# Shaping an antibody Fv against a Pandoraea permease

The target is a permease from Pandoraea, or possibly one domain of it: MPLSPPDFIGILGAAFVVLAYFLNQTDRLSSGDWRFPAINLSGSALITVSLVYNPNPASLLIEIFWGAISLYGLQKTLRRASA

The starting binder is an antibody Fv: VH: QVQLPESGPRLVKPSETLSLTCSVSGEPISSTYSTWTWIRQHPGKGLEWIGNINTFEIPHYSPSLKTRLTISIDTSKNQFYLRLNSATAADTAVYYCARVGPYYDENGNLYYVMDVWGQGTTVTVSS VL: DIVMTQSPLSLPVTPGEPASISCRSSQSLEDLDGESDLDWYLQKPGQSPQLLIYLASNRFSGVPDRFSGSGSGTYFTLKISRVEAEDVGVYYCMQTFHPPQTFGQGTKVEIK

Folding the sequences together gives this model.
Amino acid sequence: MPLSPPDFIGILGAAFVVLAYFLNQTDRLSSGDWRFPAINLSGSALITVSLVYNPNPASLLIEIFWGAISLYGLQKTLRRASA
Amino acid sequence: QVQLPESGPRLVKPSETLSLTCSVSGEPISSTYSTWTWIRQHPGKGLEWIGNINTFEIPHYSPSLKTRLTISIDTSKNQFYLRLNSATAADTAVYYCARVGPYYDENGNLYYVMDVWGQGTTVTVSS
Amino acid sequence: DIVMTQSPLSLPVTPGEPASISCRSSQSLEDLDGESDLDWYLQKPGQSPQLLIYLASNRFSGVPDRFSGSGSGTYFTLKISRVEAEDVGVYYCMQTFHPPQTFGQGTKVEIK
Repeated sequence: MPLSPPDFIGILGAAFVVLAYFLNQTDRLSSGDWRFPAINLSGSALITVSLVYNPNPASLLIEIFWGAISLYGLQKTLRRASA
Repeated sequence: QVQLPESGPRLVKPSETLSLTCSVSGEPISSTYSTWTWIRQHPGKGLEWIGNINTFEIPHYSPSLKTRLTISIDTSKNQFYLRLNSATAADTAVYYCARVGPYYDENGNLYYVMDVWGQGTTVTVSS
Repeated sequence: DIVMTQSPLSLPVTPGEPASISCRSSQSLEDLDGESDLDWYLQKPGQSPQLLIYLASNRFSGVPDRFSGSGSGTYFTLKISRVEAEDVGVYYCMQTFHPPQTFGQGTKVEIK
């Protein structure tokens, strides 16, 4: 199965999300650290770019929620950090 | 043991620029994501947040002082600075620098808290 | 700006007795997770402020467990279960919900 440039972008995005989750679950990156939602948001954005070329309804739904949750998390952590 | 000694002139004439330096000791100013903050306290009064600057050198200023205020950082000297133009007697206060930095609780949760304060320096604006 | 109002402004106490300080904000400090961006500080005589409580109810490292914080939304309370002589000073609440960050007027706790 040949992989196109959008497929590699989506795989990179998925790797970001998995990495953020792994680091969080091994206590190496706290969810209170602004970098956690930032990595998730970046990963979600890359997956969304891939979905423009290969749309999938279930994946689009997940990305809407994951993106929204990640954006909220970023705003929350940065608000506290900017005191 | 992070310490934040403030320094600068104790007497400033009206219309001149109030300039203070906060020296960060015990850690590099850029070692973690932190926000470096100025707080002042007028004689016999409470605390007033003035502004801050983060590790990426992005400043935020109190709206009441924004037009006269500049906060900057010099990572090579491990210092951050306060400049308040056109000083008046109303700027007479004790000035504190403080750090908003990462704090991990016993469960490993991270919070940003204002955990370190300088000793304060008194600045008088008088002719 | 969010106005923070403390009560009482002066609180004479007898050592060994409880003390309670309230802090009210002009708007809610609560986020979607139910956490409130309200911190408590103590400024002992001649000293710089020191952090006691963060996010309304969490005790900072090294703070004795006789200090506790509670409240949410617009009304917050700091309690000292048994006041000691070393607890004298001015207590401030501070909101970090919306810039500019603002402090209450302070509550002076002193031994009577």

Numbering runs sequentially along each chain and follows no antibody scheme. All structures and binding effects described here are computed, not measured.

The site centres on the end of the target sequence, where a helix bearing Y72, K76, R79, R80 and A81 leads into S82 and A83. Beside it lie target S30, G32, D33 and W34. At the start, acidic light-chain residues pair with the helix's positive charges, the heavy chain rests against W34 and the nearby loop, and both chains hold the tail. Each candidate is built from, and compared with, the parent sequence, meaning the best design so far.

## Heavy-chain V to I at position 100 and V to Y at position 113

My guess is that these swaps greatly weaken binding. In the parent sequence, heavy-chain V100 lies against target A81 and A83, while V113 only grazes target R80. Both replacements add bulk and may crowd the tail, but the candidate cannot be placed reliably enough to show a clash. Neither swap is kept.

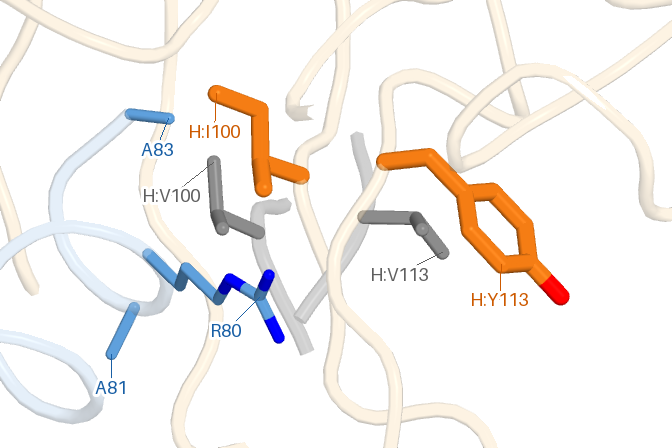
Heavy-chain swaps at 100 (V to I) and 113 (V to Y) near target R80, A81 and A83, with old side chains gray, new ones orange and target residues blue. Throughout, dashed lines are the polar contacts of just the one model drawn; only those that persist from model to model count as bonds in the text.

## Light-chain L to F at position 32 and D to Q at position 37

If you make these swaps, predicted binding goes down. Light-chain L32 leans on target Y72 and hydrogen-bonds to it through its own backbone, and D37 forms a salt bridge with target R79. Neutral glutamine cannot supply that charge pairing, a plausible cost, though the new binding mode is uncertain. Both swaps are dropped.

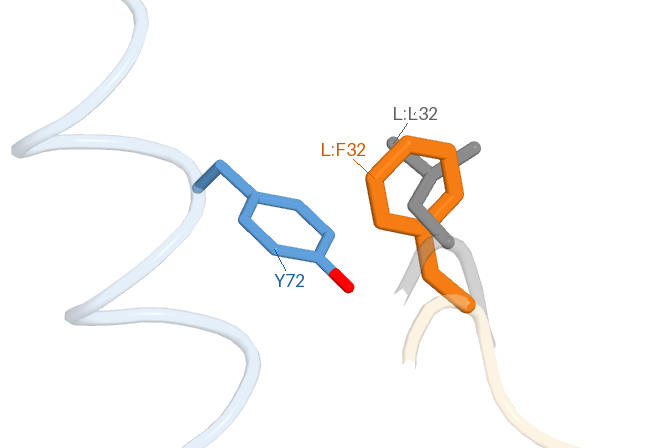
Light-chain L to F at position 32, with target Y72.

## Heavy-chain V to M at position 100 and N to H at position 109, light-chain D to A at position 33

Predicted binding after these swaps is worse than that of the parent sequence. Alanine removes the charge that pairs light-chain D33 with target K76, and methionine puts a longer side chain beside the target's tail. Heavy-chain N109 has only a glancing contact with target S30 to lose. No dependable structure emerges to separate these effects, and the parent sequence stands.

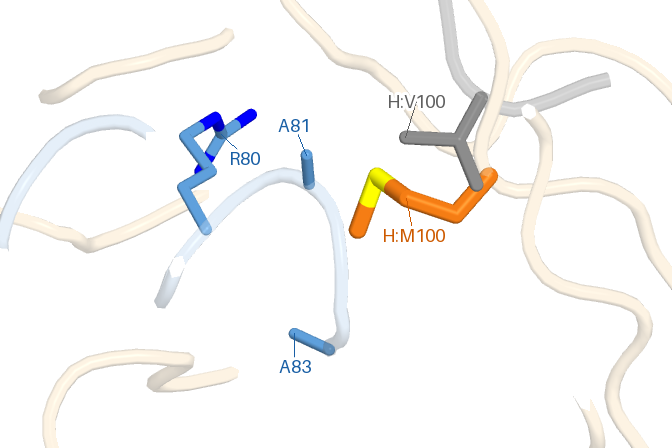
Heavy-chain V to M at position 100, with target R80, A81 and A83.

## Heavy-chain Y to K at position 104, light-chain P to F at position 99

For this candidate, we'd expect binding to be stronger than the parent sequence's. Heavy-chain position 104 moves from brushing target S30 and D33 to brushing D27, while light-chain position 99 makes no lasting contact in either form.

Elsewhere, heavy-chain Y112 gains a hydrogen bond to the backbone of target W34, and light-chain D31 trades its salt bridge with target K76 for packing and a hydrogen bond with Y72. Hydrogen bonds from heavy-chain T37 to target A83 and light-chain L32 to target Y72 disappear. Lysine may suit the acidic surroundings, but the contacts give no clear explanation. Both swaps enter the parent sequence.

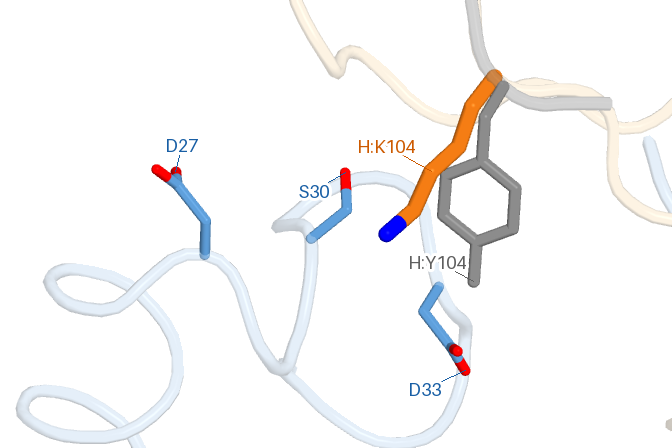
Heavy-chain Y to K at position 104, with target D27, S30 and D33.

## Heavy-chain V to Y at position 100, light-chain D to E at position 37 and Y to F at position 54

With these swaps in place, the binder is predicted to underperform the parent sequence badly, and its position on the target is unresolved. Tyrosine may be too large for the space heavy-chain V100 fills beside two target alanines. Glutamate preserves the charge of light-chain D37 but carries it farther out, perhaps misaligning it with target R79. Light-chain Y54, which loses its hydroxyl, only skims target R80 beforehand. All three swaps are discarded.

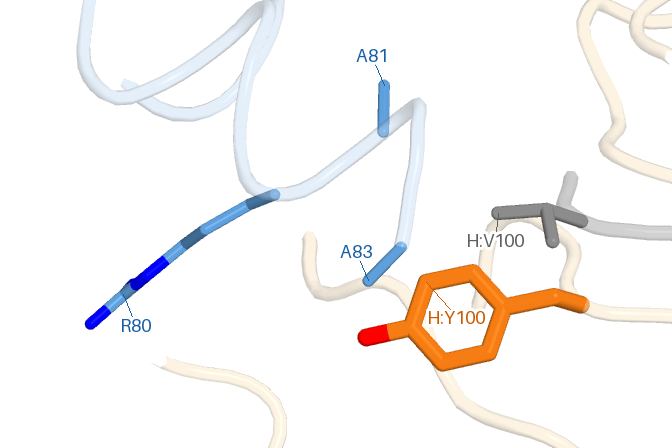
Heavy-chain V to Y at position 100, with target R80, A81 and A83.

## Heavy-chain L to V at position 110, light-chain D to F at position 31

For this candidate, the computed strength of binding shrinks. Heavy-chain V110 keeps the backbone hydrogen bond to target S30, but packs against S30 and G32 where leucine reaches G32 and D33. Light-chain F31 lies against target K76 and R79, giving up aspartate's salt bridge to R79 and its contacts with Y72.

New bonds elsewhere, including a salt bridge from light-chain D37 to target R80, apparently fail to compensate. A ring may be a poor substitute for an acid on this positive surface, though the leucine swap could also contribute. Neither is retained.

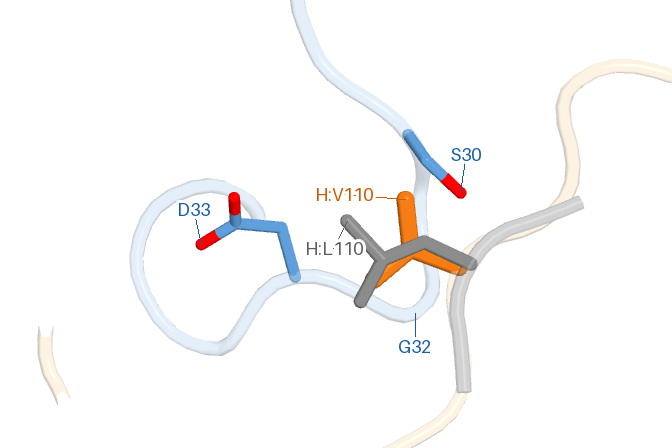
Heavy-chain L to V at position 110, with target S30, G32 and D33.

## Heavy-chain E to G at position 57 and H to N at position 60, light-chain Q to R at position 101

My prediction is that these swaps strengthen binding. Light-chain R101 preserves glutamine's hydrogen bond to the backbone of target S82 and its packing on A83, and adds a bond to the backbone of R79. Arginine is a long hydrogen-bond donor, well suited to the carbonyls exposed at a helix end.

Target R80 also changes partners, leaving heavy-chain Y112 and light-chain D39 for light-chain D33 and D37, and light-chain F99 settles against target S82. The two heavy-chain positions make no persistent contact before or after, yet indirect effects remain possible, so arginine cannot take sole credit. All three swaps carry forward.

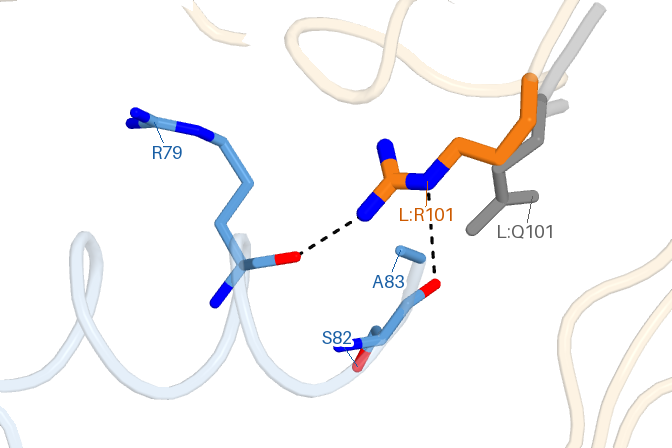
Light-chain Q to R at position 101, with target R79, S82 and A83.

## Light-chain L to F at position 32, E to D at position 35 and L to F at position 55

If you make these swaps, computed binding falls sharply. The new rings at light-chain positions 32 and 55 meet target Y72 and R80, just as the leucines do. Light-chain D35 forms a salt bridge with target K76, whereas E35 merely grazes R80, and light-chain D31 also pairs with K76.

However, D31 loses its hold on target Y72, and heavy-chain Y112 loses its bond to target W34. The swaps may displace neighbouring loops at a cost that extra salt bridges do not repay. The parent sequence is unchanged.

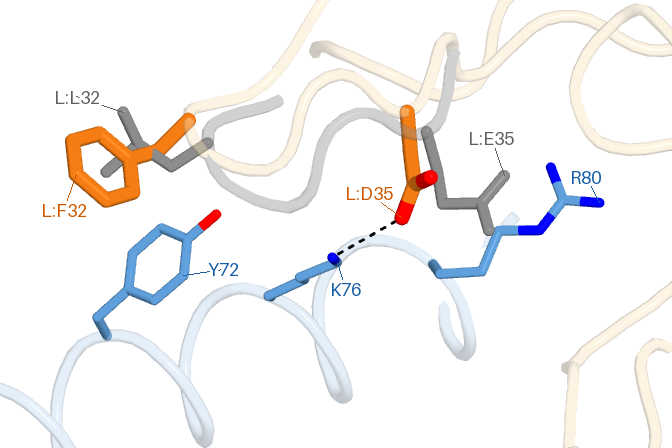
Light-chain swaps at 32 (L to F) and 35 (E to D), with target Y72, K76 and R80.

## Heavy-chain Y to V at position 33 and M to E at position 114, light-chain R to E at position 101

Predicted binding after these swaps is far worse than that of the parent sequence, with no trustworthy arrangement of the complex. Heavy-chain Y33 spans target W34, L78 and A81, a patch valine is probably too small to cover. Glutamate cannot donate the hydrogen bonds of light-chain R101, and at heavy-chain position 114 it replaces a nonpolar side chain just within reach of target A83. None is adopted.

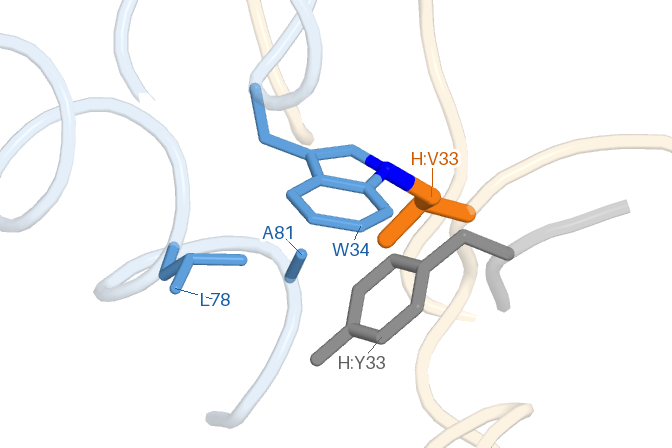
Heavy-chain Y to V at position 33, with target W34, L78 and A81.

## Heavy-chain S to A at position 31 and W to F at position 36, light-chain H to Y at position 98

For this candidate, we'd expect tighter binding than the parent sequence's. None of these positions touches the target consistently, before or after. Elsewhere, heavy-chain M114 now packs against target A83 and light-chain D31 adds a salt bridge to target R80, while light-chain F99 leaves target S82. The swaps may adjust how the loops sit, but the contacts do not reveal which matters. All three join the parent sequence.

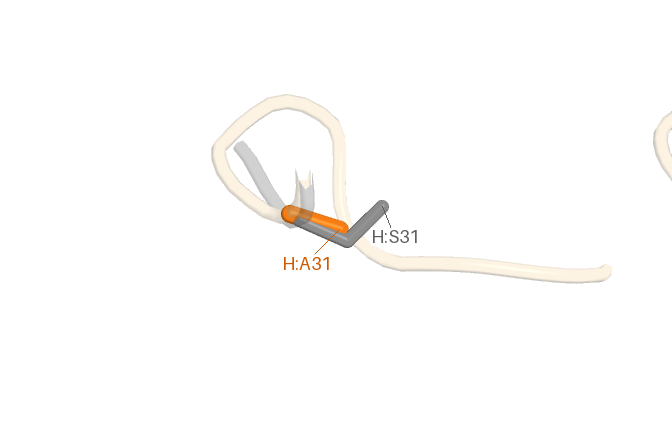
Heavy-chain S to A at position 31, with no target residue near enough to draw.

## Heavy-chain Y to R at position 33, light-chain D to L at position 33 and D to S at position 37

With these swaps in place, the binder is predicted to fall far short of the parent sequence. Light-chain D33 pairs with target K76 and R80, and light-chain D37 with R79 and R80; both charges vanish. Meanwhile, arginine replaces the heavy-chain ring on the nonpolar patch around target W34. Poorer charge matching is a likely cause, although the new geometry is unsettled. The swaps are set aside.

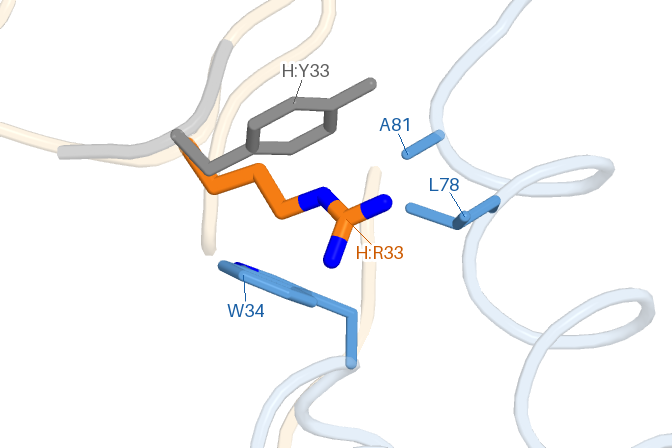
Heavy-chain Y to R at position 33, overlaid on the earlier design's pose, with target W34, L78 and A81.

## Heavy-chain T to V at position 35 and V to S at position 100, light-chain D to E at position 37

For this candidate, the predicted strength of binding shrinks greatly, and no clear binding mode emerges. Valine resembles heavy-chain T35 in shape but lacks the hydroxyl that bonds to the backbone of target A81. Serine offers target A81 and A83 less nonpolar surface than heavy-chain V100, and glutamate lengthens the light-chain acid serving target R79 and R80. Any of these could matter, and none is kept.

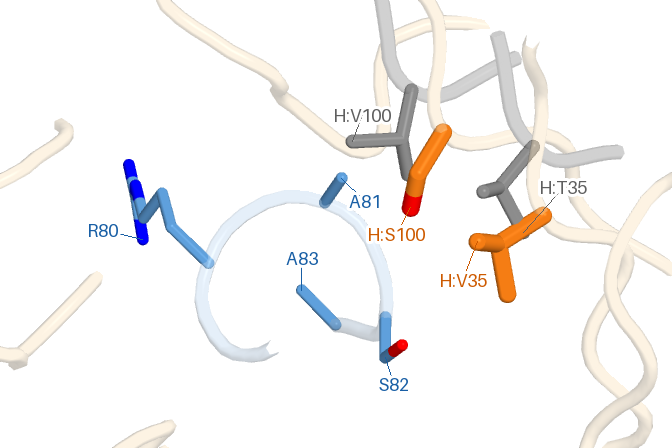
Heavy-chain swaps at 100 (V to S) and 35 (T to V), with target R80, A81, S82 and A83.

## Heavy-chain T to R at position 35 and F to Q at position 56

My guess is that these swaps weaken binding severely. Heavy-chain T35 sits against target A81 and S82, where arginine may not fit. Glutamine removes the ring with which heavy-chain F56 meets target W34. The candidate's placement is too uncertain to confirm either explanation, and both swaps are dropped.

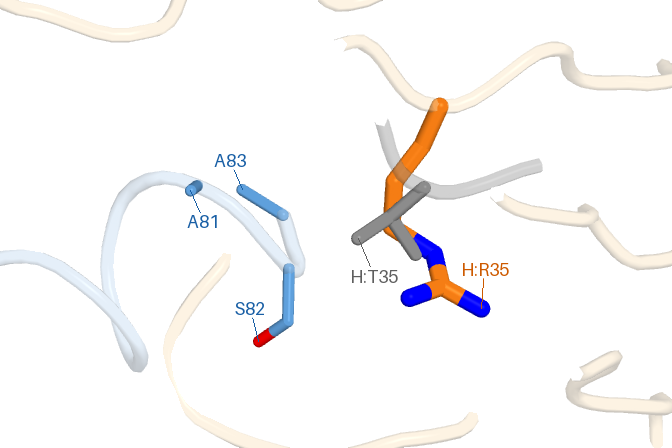
Heavy-chain T to R at position 35, with target A81, S82 and A83.

## Light-chain D to E at position 37 and R to W at position 101

If you make these swaps, expected binding drops steeply, leaving no reliable model of the complex. Rigid tryptophan is unlikely to reproduce the bonds from light-chain R101 to the backbone of target R79 and S82. Glutamate again lengthens light-chain D37 beside the target arginines, but never appears alone, so its share is unknown. The parent sequence stays.

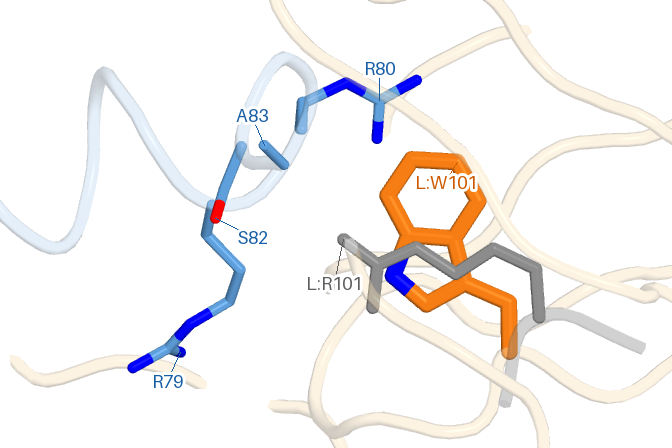
Light-chain R to W at position 101, with target R79, R80, S82 and A83.

## Heavy-chain L to I at position 110, light-chain D to N at position 31 and D to F at position 33

Predicted binding after these swaps is much worse than that of the parent sequence. The light-chain swaps neutralize two acids that together engage target K76, R79 and R80, which probably costs attraction. Isoleucine's earlier branching may also alter how heavy-chain position 110 fits target G32 and D33, but the candidate has no well-defined pose to inspect. None carries forward.

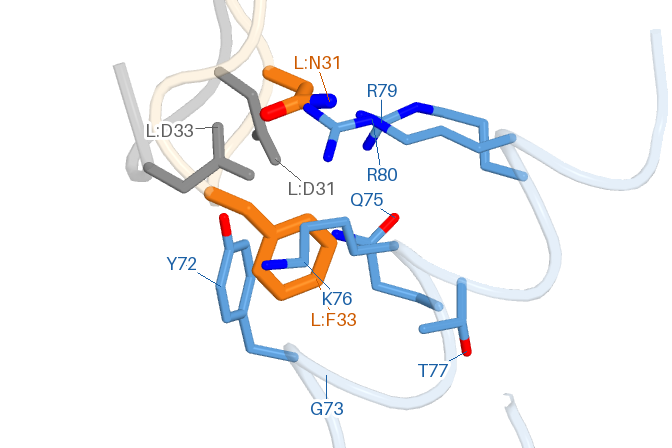
Light-chain swaps at 33 (D to F) and 31 (D to N), overlaid on the earlier design's pose, with target residues including Y72, K76, R79 and R80.

## The resulting design

The best design overall is: VH: QVQLPESGPRLVKPSETLSLTCSVSGEPISATYSTFTWIRQHPGKGLEWIGNINTFGIPNYSPSLKTRLTISIDTSKNQFYLRLNSATAADTAVYYCARVGPYKDENGNLYYVMDVWGQGTTVTVSS VL: DIVMTQSPLSLPVTPGEPASISCRSSQSLEDLDGESDLDWYLQKPGQSPQLLIYLASNRFSGVPDRFSGSGSGTYFTLKISRVEAEDVGVYYCMQTFYFPRTFGQGTKVEIK

It gains heavy-chain A31, F36, G57, N60 and K104, and light-chain Y98, F99 and R101. It is predicted to bind far better than the starting Fv, through a confidently modelled interface.

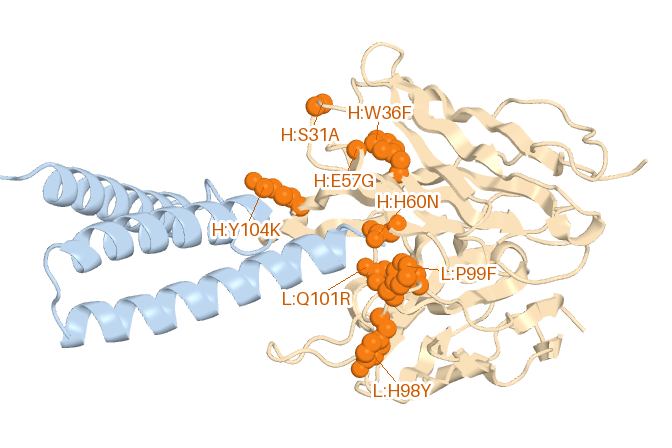
The final complex, with the target pale blue, the binder pale orange and side chains that differ from the start as orange spheres.

## What this target wants from a binder

The predictions favor short acids at light-chain positions 31, 33 and 37, facing target K76, R79 and R80, with light-chain L32, L55 and F97 packing along the helix. At the tail, they favor hydrogen-bond donors that reach the target's backbone: heavy-chain T35, T37, W49 and N52, and light-chain R101. Compact heavy-chain V100 and nonpolar M114 meet the tail's alanines. Around target W34, the favored design keeps aromatic heavy-chain Y33, F56 and Y112, with L110 on the adjacent loop.

The predictions argue against neutralizing the three acids, lengthening light-chain D37, resizing heavy-chain V100, removing the rings beside target W34, or adding bulk at light-chain L32. Gains instead accompany swaps mostly outside the direct contacts. Because every candidate combines swaps, these preferences are inferred from patterns, and no single residue's contribution is isolated.